The binder covered a largely helical surface on an HTH gntR-type domain-containing protein, where exposed nonpolar side chains lay among charged and polar ones. All structures and effects on binding described here were predicted by computation, and none was measured.

Target sequence: MSSNLQQQAFQAIRKQIIYAEIEPGSKISEKALEDALHIGRTPIREALIQLRNQELVYTVPQSGTYVSKIDIETASHASFSRKLLEKAVLVECSARMTEKAGQVLENVIEDTRIAAENRDLRKFFHLDNVFHKTCFDIAGKAEVWEWLESFSTHLDRFRWLRLNVSELRWERIIEEHEQLLQAIMKQKLNEVSFLSSMHLHMIIEEQDKIIQTFPDFFTQGSKIQ

Starting binder sequence: SNILKKSESELSDDDRAEIAAQIGRAADAGELDEFMAQLPPDAADFFGDFIDDNIAFLDDYLQ

The starting binder was the first working design. It could not be placed reliably on the target, so its residues had no assignable contacts.

Step 1 changed the binder's aspartate 28 to histidine, in helix 1, and tyrosine 61 to asparagine, in helix 3. The pair ranked worse and was dropped. It removed a negative charge and a large aromatic ring, but placement remained uncertain and no contact explained the loss.

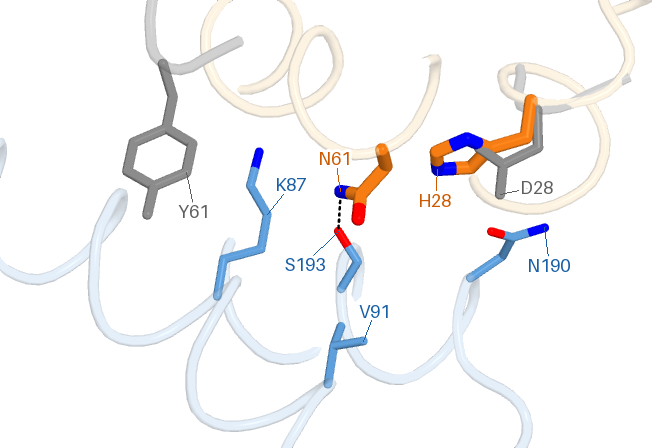
Aspartate 28 to histidine and tyrosine 61 to asparagine near target Lys87, Val91, Asn190 and Ser193, with the old binder laid onto the new pose (old side chains gray, new ones orange, target residues blue). Only one of the repeated predictions is pictured each time, with dashes for its possible hydrogen bonds; the text goes by what most predictions agree on, which may be fewer bonds.

Step 2 changed aspartate 53 to glutamate in helix 3, lengthening the side chain while keeping its charge. This was predicted to be tolerated, with no gain and no clearer placement, and Asp53 stayed.

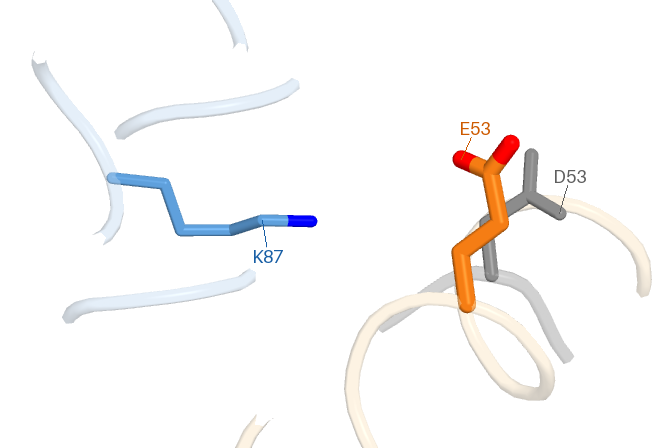
Aspartate 53 to glutamate, with target Lys87.

In step 3, helix 3 received two changes, leucine 58 to tyrosine and tyrosine 61 to isoleucine. Together they were expected to hurt and were discarded. The aromatic ring had in effect moved about one turn along the helix, with no dependable binding position to show why that mattered.

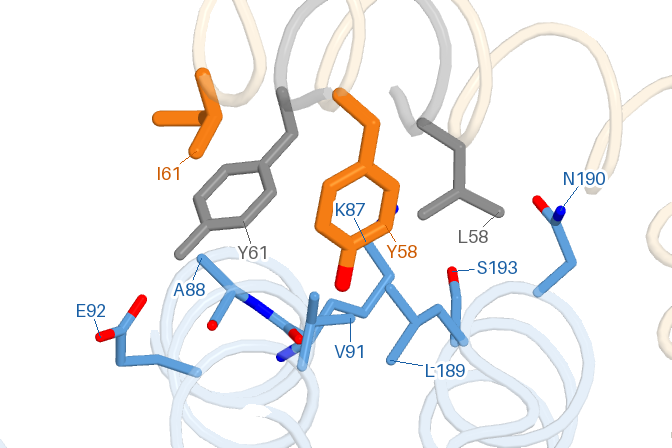
Leucine 58 to tyrosine and tyrosine 61 to isoleucine, with target Ala88, Val91, Glu92 and Leu189.

Step 4 combined alanine 17 to serine with arginine 25 to lysine, both in helix 1. The variant ranked about the same and was not kept. Adding a small hydroxyl and exchanging one positive side chain for another left the binder's position unresolved.

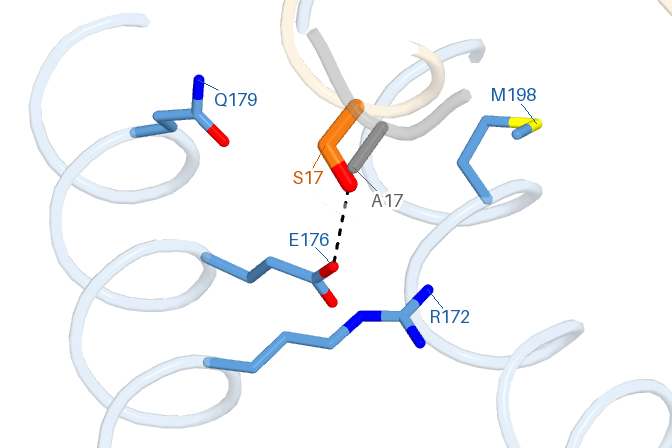
Alanine 17 to serine, with target Arg172, Glu176, Gln179 and Met198.

Step 5 paired glutamate 18 to tyrosine in helix 1 with phenylalanine 57 to histidine in helix 3. These changes were predicted to be damaging and were set aside. With no reliable interface, the lost charge and the more polar ring at 57 could not be judged separately.

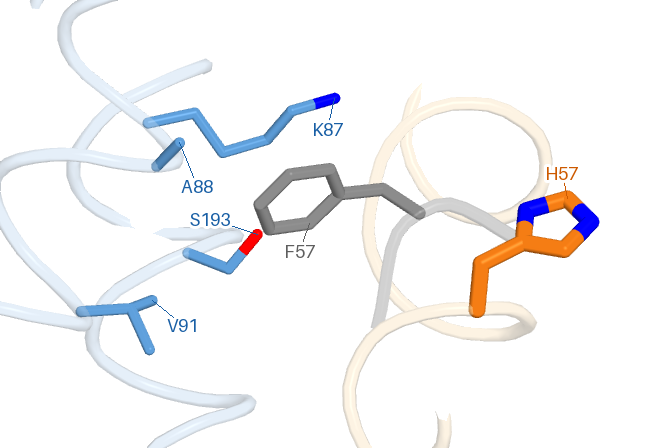
Phenylalanine 57 to histidine, with target Lys87, Ala88, Val91 and Ser193.

Step 6 changed aspartate 13 to glutamate and glutamate 18 to serine in helix 1. The ranking was essentially unchanged, as was the working design. This variant could be placed, however: Glu13 formed a salt bridge with target Arg172 but also lay near the negative Glu205, while Ser18 made no lasting contact. Attraction and repulsion at position 13 may have offset each other.

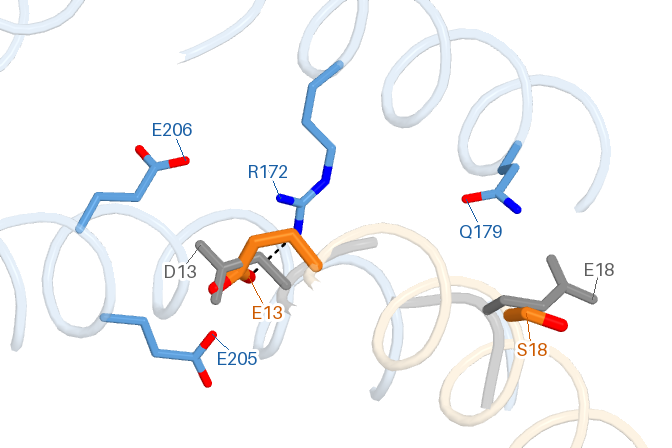
Aspartate 13 to glutamate and glutamate 18 to serine, with target Arg172, Gln179, Glu205 and Glu206.

Step 7 tested aspartate 13 to glutamate alone. It was expected neither to help nor to hurt and was not retained. Placement was again uncertain, so the longer acid evidently could not anchor the binder by itself.

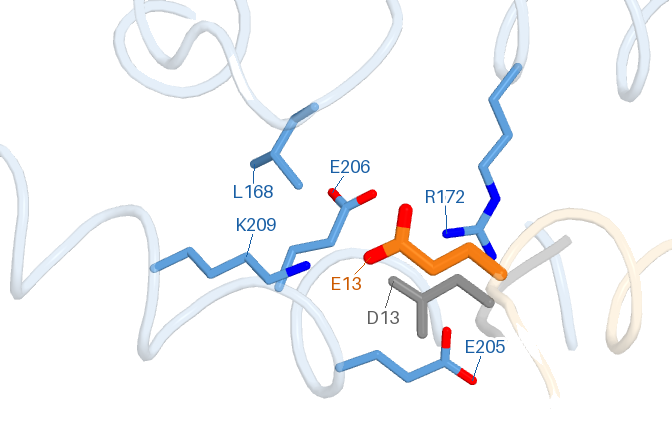
Aspartate 13 to glutamate, with target Arg172, Glu205, Glu206 and Lys209.

Step 8 introduced alanine 17 to lysine in helix 1 and leucine 58 to phenylalanine in helix 3. The result ranked worse and was dropped. Both side chains had grown, but there were no trustworthy contacts to show whether either was crowded.

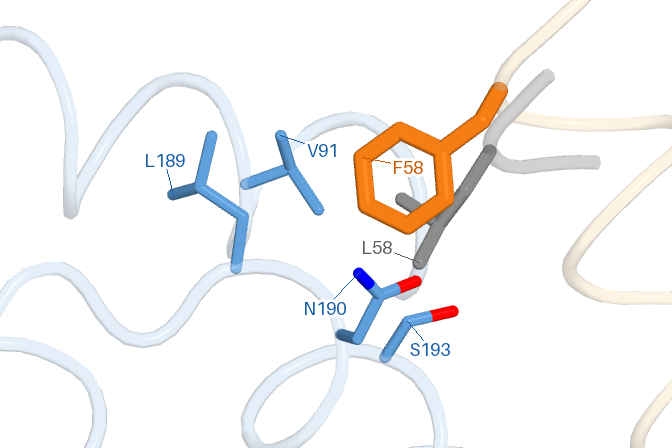
Leucine 58 to phenylalanine, with target Val91, Leu189, Asn190 and Ser193.

In step 9, alanine 17 to lysine was joined by aspartate 28 to glutamine, making helix 1 more positive. This combination was expected to hurt and was not kept. The binder remained unplaced, and neither change could be singled out.

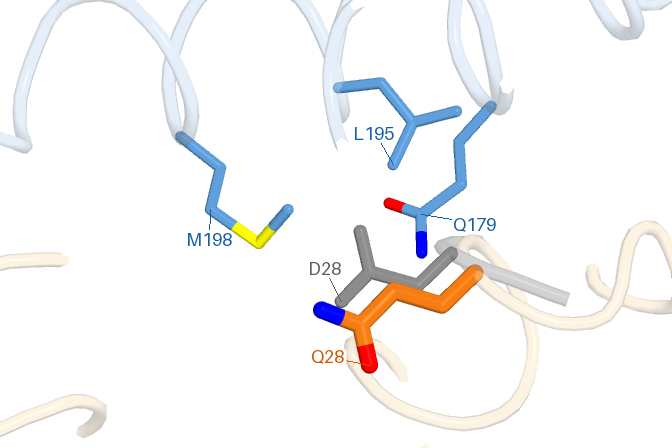
Aspartate 28 to glutamine, with target Gln179, Leu195 and Met198 and the old binder laid onto the new pose.

Step 10 changed isoleucine 23 to alanine and aspartate 28 to tyrosine, shrinking one helix 1 side chain and enlarging another. The pair was predicted to be damaging, and the working design stood. No interface was defined well enough to supply a reason.

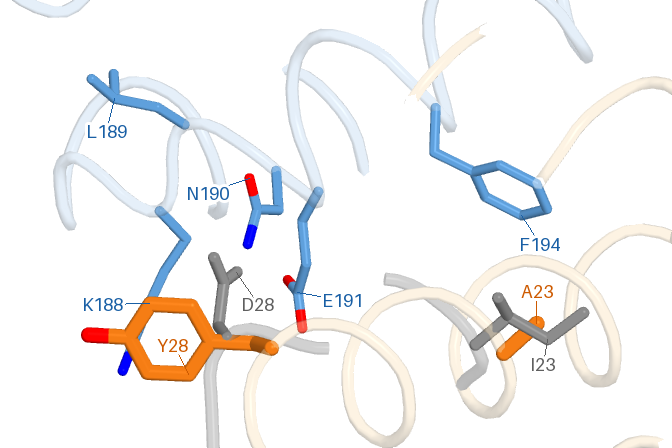
Isoleucine 23 to alanine and aspartate 28 to tyrosine, with target Lys188, Asn190, Glu191 and Phe194.

Step 11 altered two neighbours in helix 1, glycine 24 to tryptophan and arginine 25 to leucine. It ranked worse and was discarded. The added nonpolar bulk found no reliable site on the target.

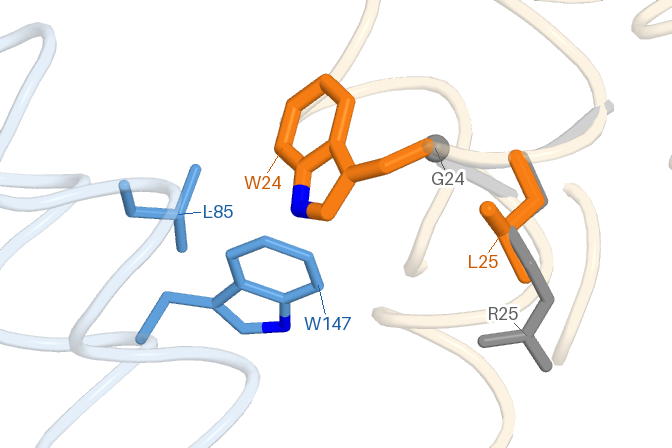
Glycine 24 to tryptophan and arginine 25 to leucine, with target Leu85 and Trp147 and the old binder laid onto the new pose.

Step 12 removed a negative charge from helix 1 by changing aspartate 14 to glutamine. The change was predicted to be tolerated, but it neither improved the ranking nor settled the binder's position, and Asp14 remained.

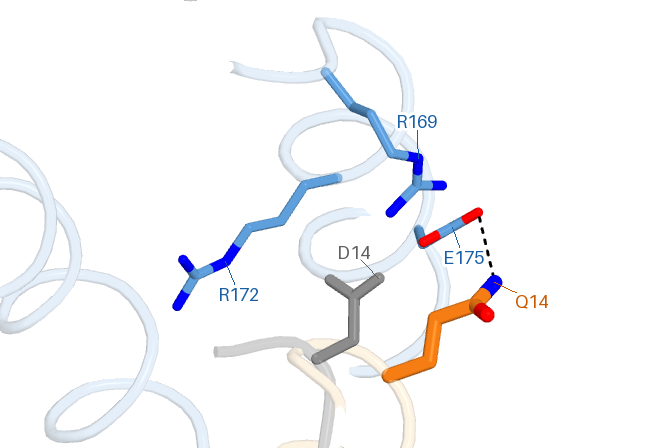
Aspartate 14 to glutamine, with target Arg169, Arg172 and Glu175.

Step 13 made the single change isoleucine 23 to alanine in helix 1. It ranked far better and became the working design. The binder now had a well-defined position, with Ala23 resting against target Phe194. The branched isoleucine had probably been too bulky to let the helix close over that ring, whereas a methyl group fitted. Because the same alanine had been present in step 10, replacing Asp28 with tyrosine had apparently cancelled its benefit there.

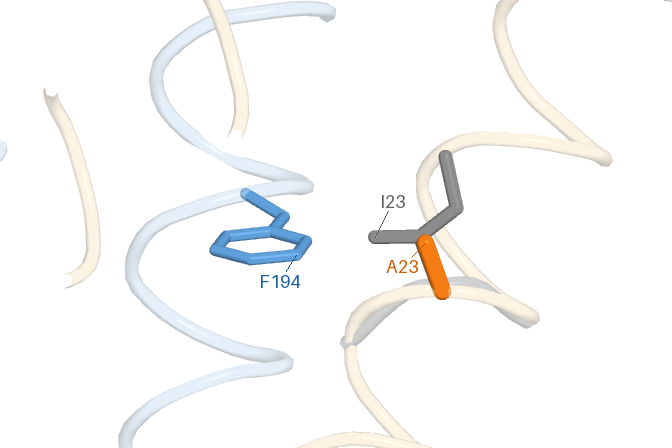
Isoleucine 23 to alanine, with target Phe194.

Step 14 changed glutamate 8 to alanine and aspartate 13 to asparagine. Glu8, in a loop, had no persistent contact with the target. Asp13 formed a salt bridge with target Arg172, but also lay against Glu205 and near Glu206. The pair was expected to help and was carried forward. Ala8 also stayed clear of the target, while Asn13 touched Arg172 and hydrogen-bonded to it through its own backbone. Binder Arg16 gained a salt bridge with Glu205. Relief of repulsion beside the two glutamates plausibly outweighed the lost salt bridge, although the two changes were not tested separately.

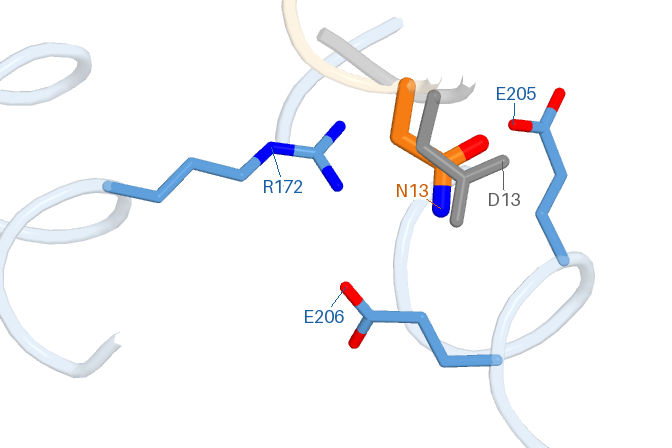
Aspartate 13 to asparagine, with target Arg172, Glu205 and Glu206.

Step 15 changed phenylalanine 46 to lysine and phenylalanine 50 to histidine in helix 3. Phe46 had no regular target contact, whereas Phe50 lay against target Phe194, Ser197 and Met198. The variant was predicted to be severely damaging and was rejected. Lys46 made no lasting contact, His50 only grazed the same partners, and binder Glu18 lost a hydrogen bond to target Gln179. A smaller, more polar ring probably covered this mostly nonpolar patch poorly, though lysine at 46 may also have disturbed the binder's own packing.

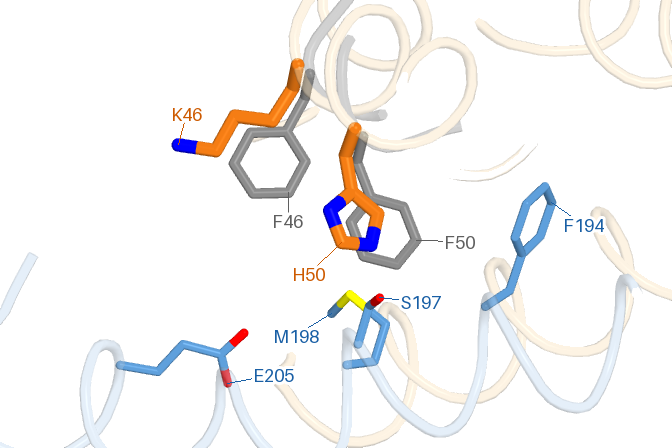
Phenylalanine 50 to histidine and phenylalanine 46 to lysine, with target Phe194, Ser197, Met198 and Glu205.

Step 16 combined aspartate 28 to lysine with isoleucine 51 to leucine. Asp28 touched target Lys188 and Asn190 and hydrogen-bonded to Asn190 and to the backbone of Asn190 and Glu191, despite the nearby negative charge of Glu191. Ile51, in helix 3, contacted Phe194. The variant ranked far worse and was dropped. It could no longer be placed with confidence. Lysine cannot accept hydrogen bonds as a carboxylate does, which offered a likely cause, but leucine's different branching beside Phe194 could also have contributed.

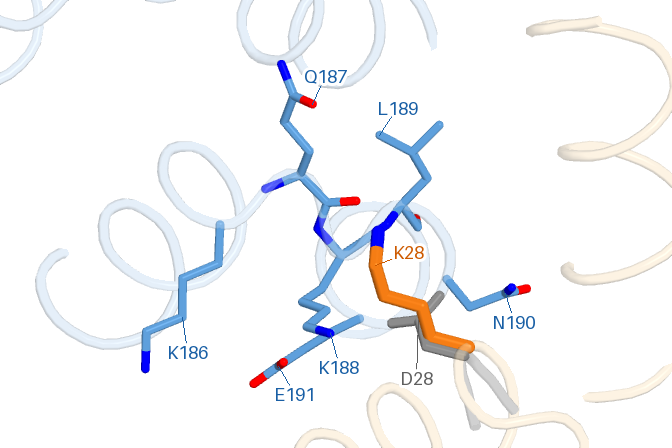
Aspartate 28 to lysine, with target Lys188, Leu189, Asn190 and Glu191 and the variant laid onto the earlier design's pose.

Step 17 changed phenylalanine 46 to tyrosine and isoleucine 51 to valine in helix 3. Phe46 had no sustained contact with the target, and Ile51 lay against Phe194. The pair was predicted to be highly advantageous and was adopted. Tyr46 just reached target Glu205, Val51 kept the contact with Phe194, and binder Tyr61 lost a hydrogen bond to Glu92. These small shifts did not readily explain so large a gain. Valine, shorter than isoleucine but similarly branched, may have allowed a closer fit, though its effect could not be separated from that of the tyrosine.

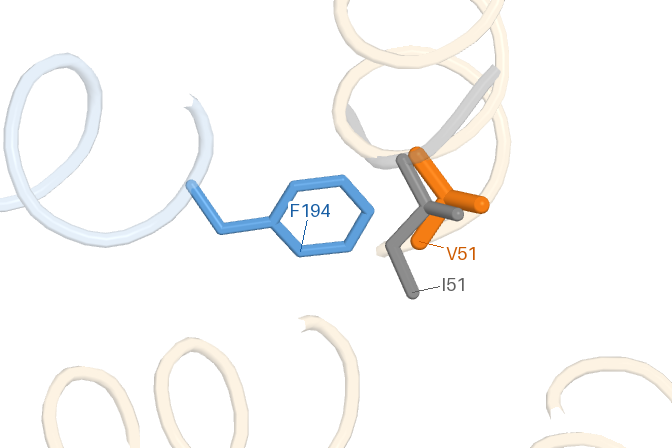
Isoleucine 51 to valine, with target Phe194.

The design from step 17 was the best overall. It ranked far better than the start, had a confidently predicted interface, and carried the new residues Ala8, Asn13, Ala23, Tyr46 and Val51.

Final binder sequence: SNILKKSASELSNDDRAEIAAQAGRAADAGELDEFMAQLPPDAADYFGDFVDDNIAFLDDYLQ

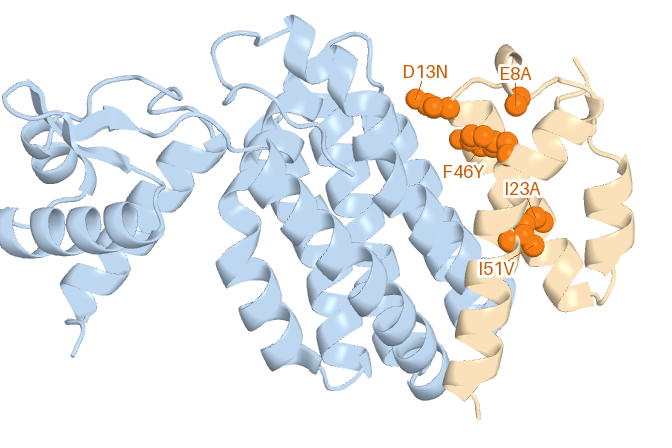
The whole final complex, with the target pale blue, the binder pale orange and the side chains that differ from the start as orange spheres.

The predictions favored a close nonpolar fit around target Phe194, with a small side chain at binder position 23, an aromatic ring at 50, and the aliphatic Val51 and Ile55. Binder Ala20 and Phe50 covered target Met198. Farther along helix 3, Asn54 hydrogen-bonded to Lys87, Ser193 and Ser197, while the large hydrophobic Phe57, Leu58, Tyr61 and Leu62 together covered target Ala88, Val91 and Leu189.

Around this core, the predictions favored matched polar groups: binder Asp28 as a hydrogen-bond acceptor at Asn190 and Glu191, Asp14 opposite Arg169 and Arg172, Arg16 opposite Glu205, and Arg25 opposite Glu191. The preferred design had a neutral residue at 13, which ended up against Met202, and a tyrosine at 46. The clearest feature to avoid was bulk at 23. Replacing Asp28, putting a polar ring at 50, keeping an acid at 13, and altering Phe57, Leu58 or Tyr61 also appeared unfavorable, although that evidence came from paired changes.